Engineer: Which surface of the target does this nanobody cover? The target is ADP-ribose 1''-phosphate phosphatase from Eurotiales, and the sequence may be only one domain of it. Here are both chains, each numbered sequentially from its first residue.
Target: MDLPSVQSKITEIEGDLFHAPDGAALIHACNCQGSWGKGIAKAFKDKYPAAFAIYRSHCQNLLSSPRYRFEPAVQSEESHARSSRGVQLPEGTALIIPPQKRDSEANGKKHWIICLFTSRGFGRAVSPPDVIVRNTELAVADMTRQLAELQAGQSSEEESVEELWSCRFNAGLFGVPWERSRTVLEDAGLEVTVVRPHGG
Starting nanobody: QVQLVESGGGLVQPGGSLRLSCAASGFTISDYWMYWVRQAPGKGPEWLSHMFGSGSLIKYTDSVKGRFTISRDNAKNTLYLQMNSLKPDDTAVYYCVAVRFGRRIKMYWGQGTQVTVSS

The predicted pose of the binder on its target:
Amino acid sequence: MDLPSVQSKITEIEGDLFHAPDGAALIHACNCQGSWGKGIAKAFKDKYPAAFAIYRSHCQNLLSSPRYRFEPAVQSEESHARSSRGVQLPEGTALIIPPQKRDSEANGKKHWIICLFTSRGFGRAVSPPDVIVRNTELAVADMTRQLAELQAGQSSEEESVEELWSCRFNAGLFGVPWERSRTVLEDAGLEVTVVRPHGG
Amino acid sequence: QVQLVESGGGLVQPGGSLRLSCAASGFTISDYWMYWVRQAPGKGPEWLSHMFGSGSLIKYTDSVKGRFTISRDNAKNTLYLQMNSLKPDDTAVYYCVAVRFGRRIKMYWGQGTQVTVSS
């Protein structure tokens, strides 16, 4: 008799993401330009203006003083030239924003905000779908490392992430069918409550 | 009961190599995000490398990239860290850490193994 493998658990519900339980981390996909102007990103800005300020400052700092991550390039042993594809931060990373006092008082709950930087731009400058999916894989791995680091560094009396909640990120204005992003979460072994808004 | 036991540390000269092992019991390591973390005296913990799933989710911090290799043997339920081109700055206690991102984040640490790189 084979023992069953442990599997990720993606629970999809209909409702309001911002009613997530106290201590939940709310995950959404973000551009790298510091703008939460439309769609669910605007709702995040309206509910969490202090978290938005941190996200915007993060993006603005990296636009004004660019830093890069490098993907391995094909190495030629016959050529001394080496090239790595440089990708400007924060693309392909995660930003975890602790509950902000202003936001928590206004909302009555302490929510962590997790930004997955899946598209360089927005609107007509949205990254291609395959780029967004690759960035999602990278950002999710970065998020798990950061969550592990936070857990390891916390005392018993400090705030901790209680559980992971998300919207159907990437599926709205970024235009990537949700199943592709859901697969990334599943392949990463995560338990996430995914919230769809009530149908219009 | 979850348990992680590191081994393979010791004294090595600069430029040398060591292979650390982390034997896991009470869970299947391929179901967890597995990390190597080191702590040098007077410094905060440094998260060096991680591995999850089929092995396609592997990453290294810049300080060890190209010198250290994370791997696992699922049949032995054991995680490894191959450390090559060791430098005195690599001297630290090395920990194996297992993390599950379920409803609650669950984290388990081994006892650590000392690595000392010195002439």

Analyst: It covers a mostly helical face. The target's Ala141, Thr144, Leu147, Ala148 and Ala152 form a patch of small and greasy side chains, continued by Ala188 and Gly189. Acids lie around it: Glu149, Glu162, Glu163, Asp187 and Glu191. On the binder, Trp33, Tyr35 and Trp47 cover the helix, Phe52 reaches Ala188 and Gly189, and the CDR3 loop runs from Phe101 to Met107. All structures and binding effects discussed here are computed predictions; nothing has been measured in a laboratory.

Engineer: The first mutation is in CDR2: phenylalanine 52 to valine. What is at stake?

Analyst: Phe52 lies against the target's Ala188 and Gly189. With valine, the design is much less likely to bind, by the model, so Phe52 stays. Val52 has no reliably placed position in the prediction. A likely reason is that valine is smaller and lacks the aromatic ring, leaving less surface to cover this spot.

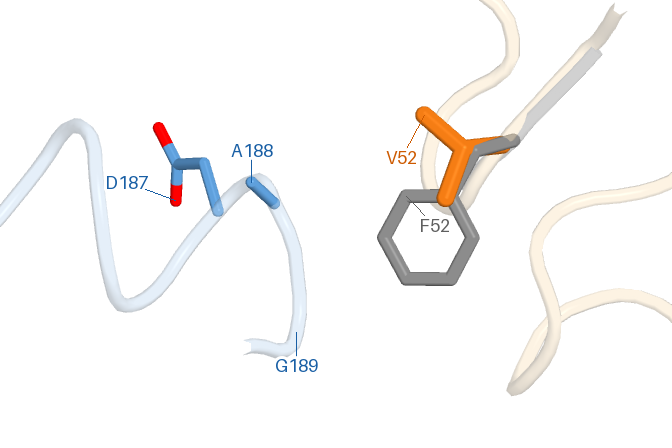
Phenylalanine 52 to valine, with the old side chain in gray, the new one in orange and the target's Asp187, Ala188 and Gly189 in blue. Only one of the repeated predictions is pictured each time, with dashes for its possible hydrogen bonds; a bond that most other predictions lack is treated as absent in the text.

Engineer: Round two pairs leucine 57 to valine, in CDR2, with glycine 102 to leucine, in CDR3. What did those residues do?

Analyst: Little. Leu57 grazes the target's Asp187 and Ala188, and Gly102 only brushes Glu191. Together, the mutations give a design predicted to bind more tightly, and both are carried forward. Val57 now rests on Ala141, while Leu102 still makes only slight contact with Glu191. Elsewhere, the binder's His50 gains a hydrogen bond to the backbone of Ala141, and Tyr35 loses its contact with Arg145. The extra contacts at Ala141 may help, but the pair was never split, so neither mutation can claim the gain.

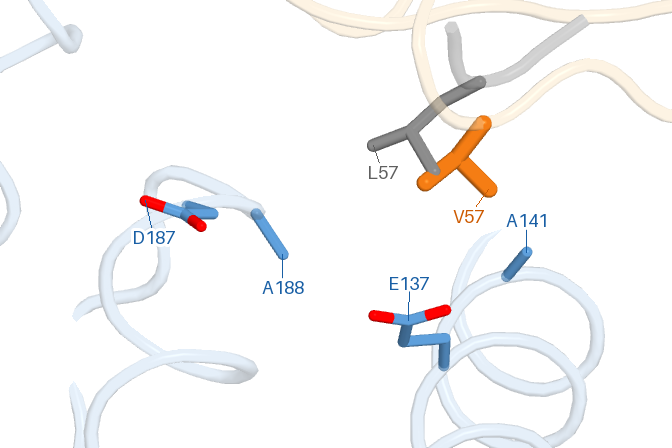
Leucine 57 to valine, beside the target's Glu137, Ala141, Asp187 and Ala188.

Engineer: Starting from that design, what about leucine 102 to isoleucine, the same atoms in a different branching?

Analyst: Leu102 has only its light touch on Glu191 to lose. Even so, the isoleucine version is less likely to bind, by the model, and leucine remains. Ile102 skims Gln7, Gly189 and Glu191. Tyr35 regains Arg145 and Val99 meets Ala148, but His50 loses its hydrogen bond to Ala141. That loss may outweigh the new contacts.

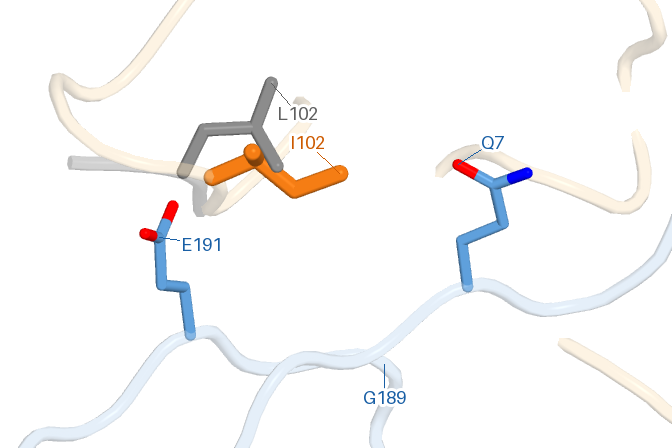
Leucine 102 to isoleucine, near the target's Gln7, Gly189 and Glu191.

Engineer: Now a double mutation: phenylalanine 52 to tyrosine and methionine 107 to alanine.

Analyst: In the best design so far, Phe52 touches Val6, Asp187, Ala188 and Gly189, and Met107 covers Ala148, Gln151 and Ala152. The double mutant is predicted to bind much more weakly and is dropped. Tyr52 keeps most of its neighbors and adds a hydrogen bond to the backbone of Gly189, but Ala107 reaches only Gln151. Ile105 and Val99 pick up contacts, while His50 and Val57 lose theirs with Ala141. Alanine's shorter side chain plausibly costs coverage, though this round can't separate the two mutations.

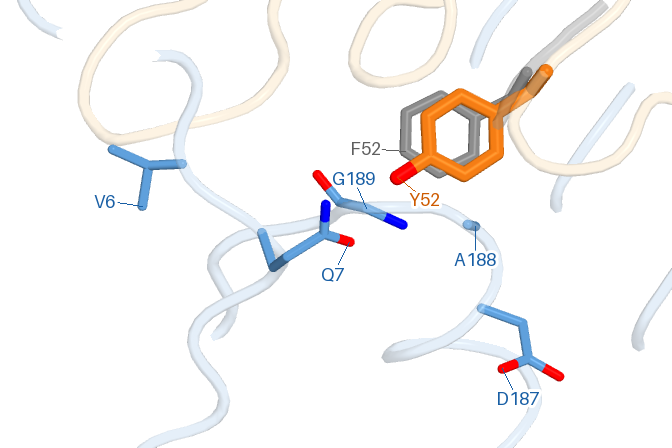
Phenylalanine 52 to tyrosine, with the target's Val6, Gln7, Asp187, Ala188 and Gly189.

Engineer: Next, phenylalanine 52 to tyrosine again, this time with phenylalanine 101 to aspartate. What does Phe101 hold?

Analyst: Phe101 sits in CDR3 against the target's Thr144, Leu147 and Leu190, and its backbone hydrogen-bonds with that of Glu191. Phe52 has the contacts just described. By the model, this pair is much less likely to bind, and neither mutation is kept. Neither new side chain is placed with any certainty. Aspartate puts a charge where a greasy ring met leucines, a probable mismatch, but the pairing leaves the blame unassigned.

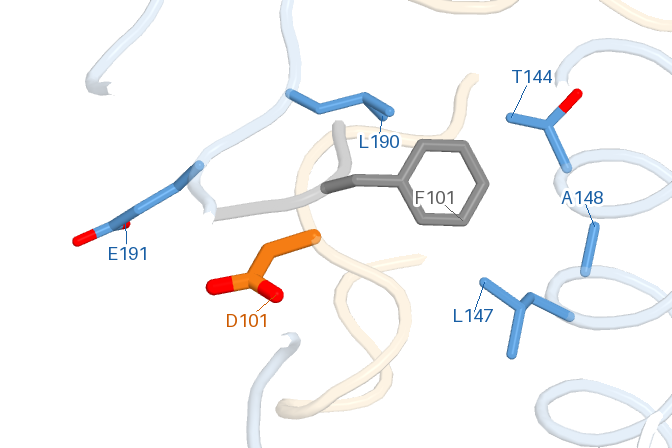
Phenylalanine 101 to aspartate, the variant laid onto the earlier design's pose, with the target's Thr144, Leu147, Ala148, Leu190 and Glu191.

Engineer: Isoleucine 105 to glutamate, also in CDR3?

Analyst: Ile105 leans on the target's Gln151. The glutamate version is predicted to bind far more weakly, so isoleucine stays. The binder settles in a different pose, and Glu105 holds no lasting contact with the target. A negative charge may suit this acid-rimmed surface poorly.

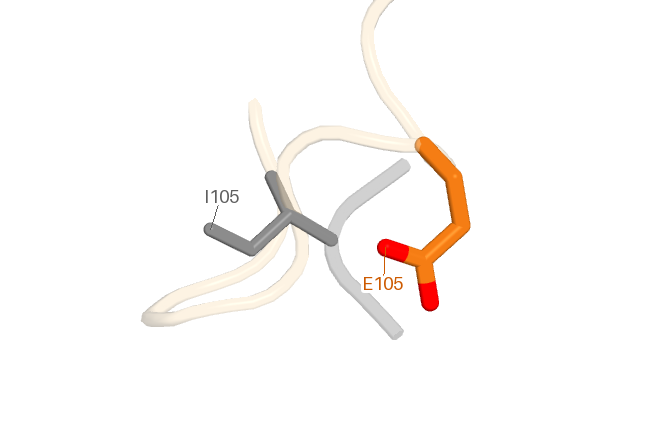
Isoleucine 105 to glutamate, the old binder laid onto the new pose, with no target residue close enough to be drawn.

Engineer: Back to position 102, with leucine to tyrosine. Could a larger side chain find more to hold?

Analyst: Leu102 still offers only that faint contact with Glu191. Tyrosine does reach further, yet the design is less likely to bind, by the model, and is set aside. Tyr102 lies against Gln7, Ser8 and Lys9, and Tyr35 regains Arg145. In exchange, Trp47 loses Ala152, and His50 and Val57 lose Ala141. The bulkier side chain may gain its new neighbors at the expense of the helix contacts.

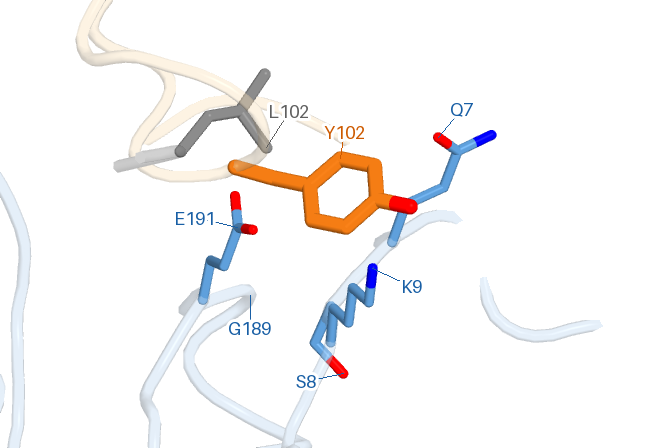
Leucine 102 to tyrosine, with the target's Gln7, Ser8, Lys9, Gly189 and Glu191.

Engineer: Aspartate 31 to tryptophan brings a large aromatic into CDR1. What is there now?

Analyst: Asp31 is at the edge, just grazing the target's Val6. The tryptophan version is predicted to bind more weakly, and aspartate is retained. Trp31 covers Pro4 and Gln7, and Tyr35 touches Arg145 again, but His50's hydrogen bond to Ala141 disappears. Perhaps the added edge contact doesn't repay that loss.

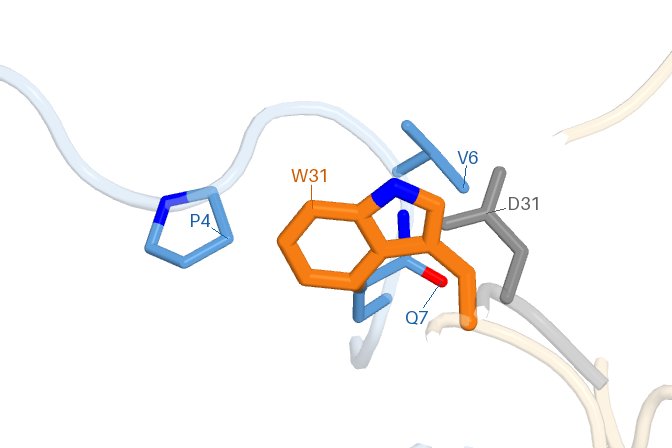
Aspartate 31 to tryptophan, near the target's Pro4, Val6 and Gln7.

Engineer: Phenylalanine 101 to aspartate returns, now with methionine 107 to leucine.

Analyst: Phe101 holds Thr144, Leu147, Leu190 and the backbone of Glu191; Met107 covers Ala148, Gln151 and Ala152. With both replaced, binding is much less likely, by the model, and the best design so far is unchanged. The prediction gives neither new residue a dependable position. Charge in place of the greasy ring again looks unfavorable, but leucine 107 has not been tested alone.

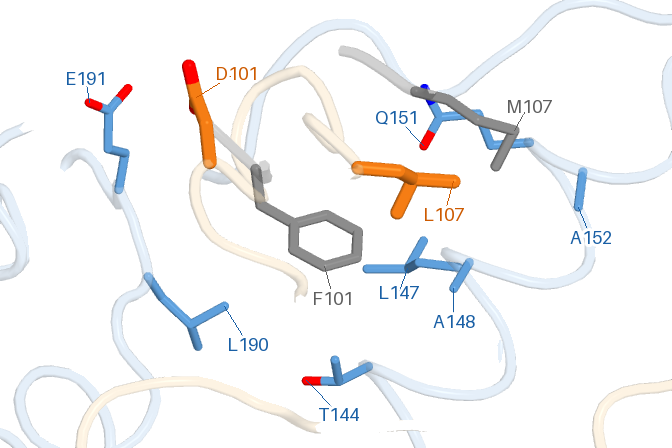
Phenylalanine 101 to aspartate and methionine 107 to leucine, with the target's Thr144, Leu147, Ala148, Gln151, Ala152, Leu190 and Glu191.

Engineer: And phenylalanine 52 to aspartate together with leucine 102 to valine?

Analyst: Phe52 touches Val6, Asp187, Ala188 and Gly189, while Leu102 skims Glu191. This pair is predicted to bind much more weakly and goes no further. The pose shifts, Asp52 hardly meets Asp187 and Ala188, and His50 loses Ala141, although Val102 sits more firmly on Glu191. Placing aspartate near the target's own Asp187 probably brings like charges together. The separate effects remain unknown.

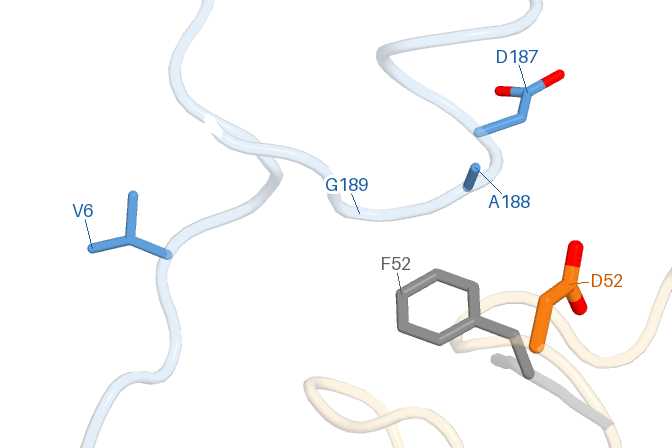
Phenylalanine 52 to aspartate, with the target's Val6, Asp187, Ala188 and Gly189.

Engineer: Arginine 103 to lysine keeps the positive charge. What does the arginine do?

Analyst: It forms a salt bridge with the target's Glu163, and its backbone hydrogen-bonds to Glu191. With lysine, the design is more likely to bind, by the model, and the mutation is carried forward. Lys103 keeps both interactions and also lies against Glu163 and Glu191. Its positive charge suits these acids, and the closer side-chain contact may account for the gain over arginine.

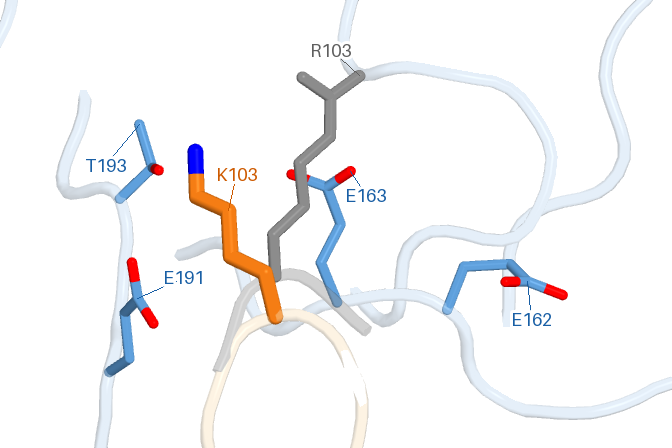
Arginine 103 to lysine, with the target's Glu162, Glu163, Glu191 and Thr193.

Engineer: On that new best design, phenylalanine 52 to tyrosine finally comes alone.

Analyst: Phe52 now touches Asp187, Ala188 and Gly189. The tyrosine version is predicted to bind more weakly, so phenylalanine holds its place. Tyr52 keeps all those neighbors and adds a hydrogen bond to the backbone of Gly189. Tyr35 gains Arg145, but His50 loses its hydrogen bond to Ala141 and its contact with Arg145, and Lys59 loses Ala141. The extra hydrogen bond apparently doesn't cover those losses.

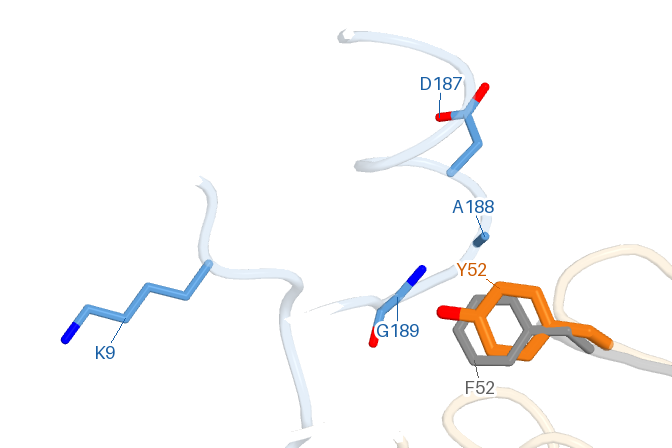
Phenylalanine 52 to tyrosine, with the target's Lys9, Asp187, Ala188 and Gly189.

Engineer: Phenylalanine 101 to leucine stays greasy but loses the ring. Is that enough?

Analyst: Phe101 has the same role as before, against Thr144, Leu147 and Leu190. By the model, the leucine version is much less likely to bind, and it is rejected. Leu101 meets the same residues and keeps the backbone hydrogen bonding with Glu191. However, Tyr35 loses its hydrogen bond to the backbone of Thr144, and His50 loses Ala141 and Arg145, despite new contacts from Tyr35 to Arg145 and Val99 to Ala148. Leucine may fill the space less well than the flat ring.

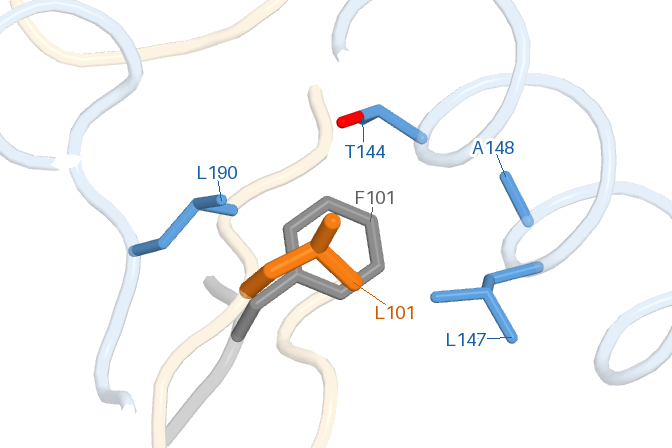
Phenylalanine 101 to leucine, with the target's Thr144, Leu147, Ala148 and Leu190.

Engineer: Phenylalanine 52 to tyrosine, plus lysine 103 back to arginine?

Analyst: Phe52 covers Asp187, Ala188 and Gly189; Lys103 holds Glu163 and Glu191. The pair is predicted to bind more weakly, and both original residues stay. Tyr52 again gains its hydrogen bond to Gly189, while Arg103 keeps the salt bridge and backbone hydrogen bond but loses the side contact with Glu191. His50 and Lys59 lose the same contacts as with tyrosine 52 alone, which may explain part of the drop.

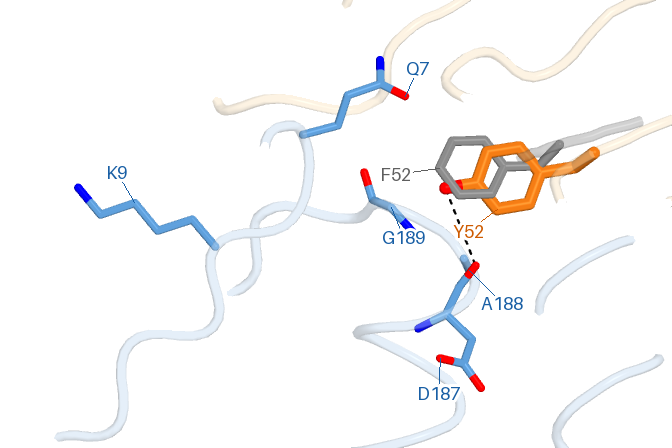
Phenylalanine 52 to tyrosine, with the target's Gln7, Lys9, Asp187, Ala188 and Gly189.

Engineer: Last, leucine 102 to phenylalanine?

Analyst: Leu102 still barely meets Glu191. The phenylalanine version is much less likely to bind, by the model, and leucine stays. Phe102 actually gains contact with Lys9 and Glu191, with no contact lost elsewhere, so the contacts don't explain this result.

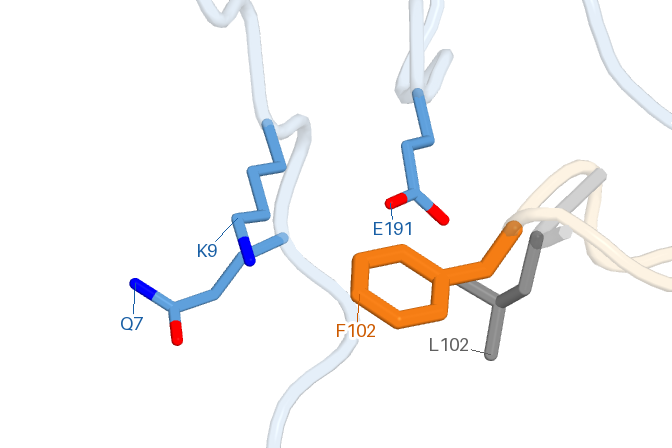
Leucine 102 to phenylalanine, with the target's Gln7, Lys9 and Glu191.

Engineer: Which design is the overall best, then?

Analyst: The one carrying valine 57, leucine 102 and lysine 103. It is predicted to bind far more tightly than the starting nanobody, and its modelled interface is confident.
Final nanobody: QVQLVESGGGLVQPGGSLRLSCAASGFTISDYWMYWVRQAPGKGPEWLSHMFGSGSVIKYTDSVKGRFTISRDNAKNTLYLQMNSLKPDDTAVYYCVAVRFLKRIKMYWGQGTQVTVSS

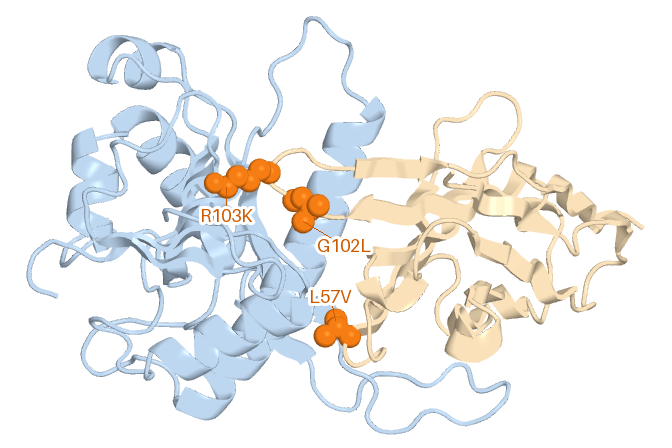
The whole final complex, target in pale blue and binder in pale orange, with the side chains that differ from the start as orange spheres.

Engineer: What does this target want from a binder?

Analyst: The predictions favor aromatic, greasy side chains over the helical patch. Phenylalanine at 101 is the clearest case: leucine alone does much worse, and aspartate fails in both pairings. Phenylalanine is also favored at 52, where valine does much worse and tyrosine worse, even with an added hydrogen bond. Trp33, Tyr35 and Trp47 cover the same helix in the model, but no mutation tests them.

Near Glu163 and Glu191, position 103 favors a positive charge, with lysine ahead of arginine. Position 105 favors greasy isoleucine over glutamate. Methionine 107 covers the helix, but its replacements came only in pairs, so its importance is less certain.

Leucine at 102 outranks isoleucine, tyrosine and phenylalanine, so a larger side chain or more contacts there is no guarantee of better binding. Its advantage over glycine, like that of valine 57 over leucine, is known only from the two together. What to avoid is negative charge facing the greasy patch or the target's acids, and new edge contacts that cost His50 its hydrogen bond to Ala141. That bond is missing from many of the weaker designs, though this is a pattern, not a proven cause.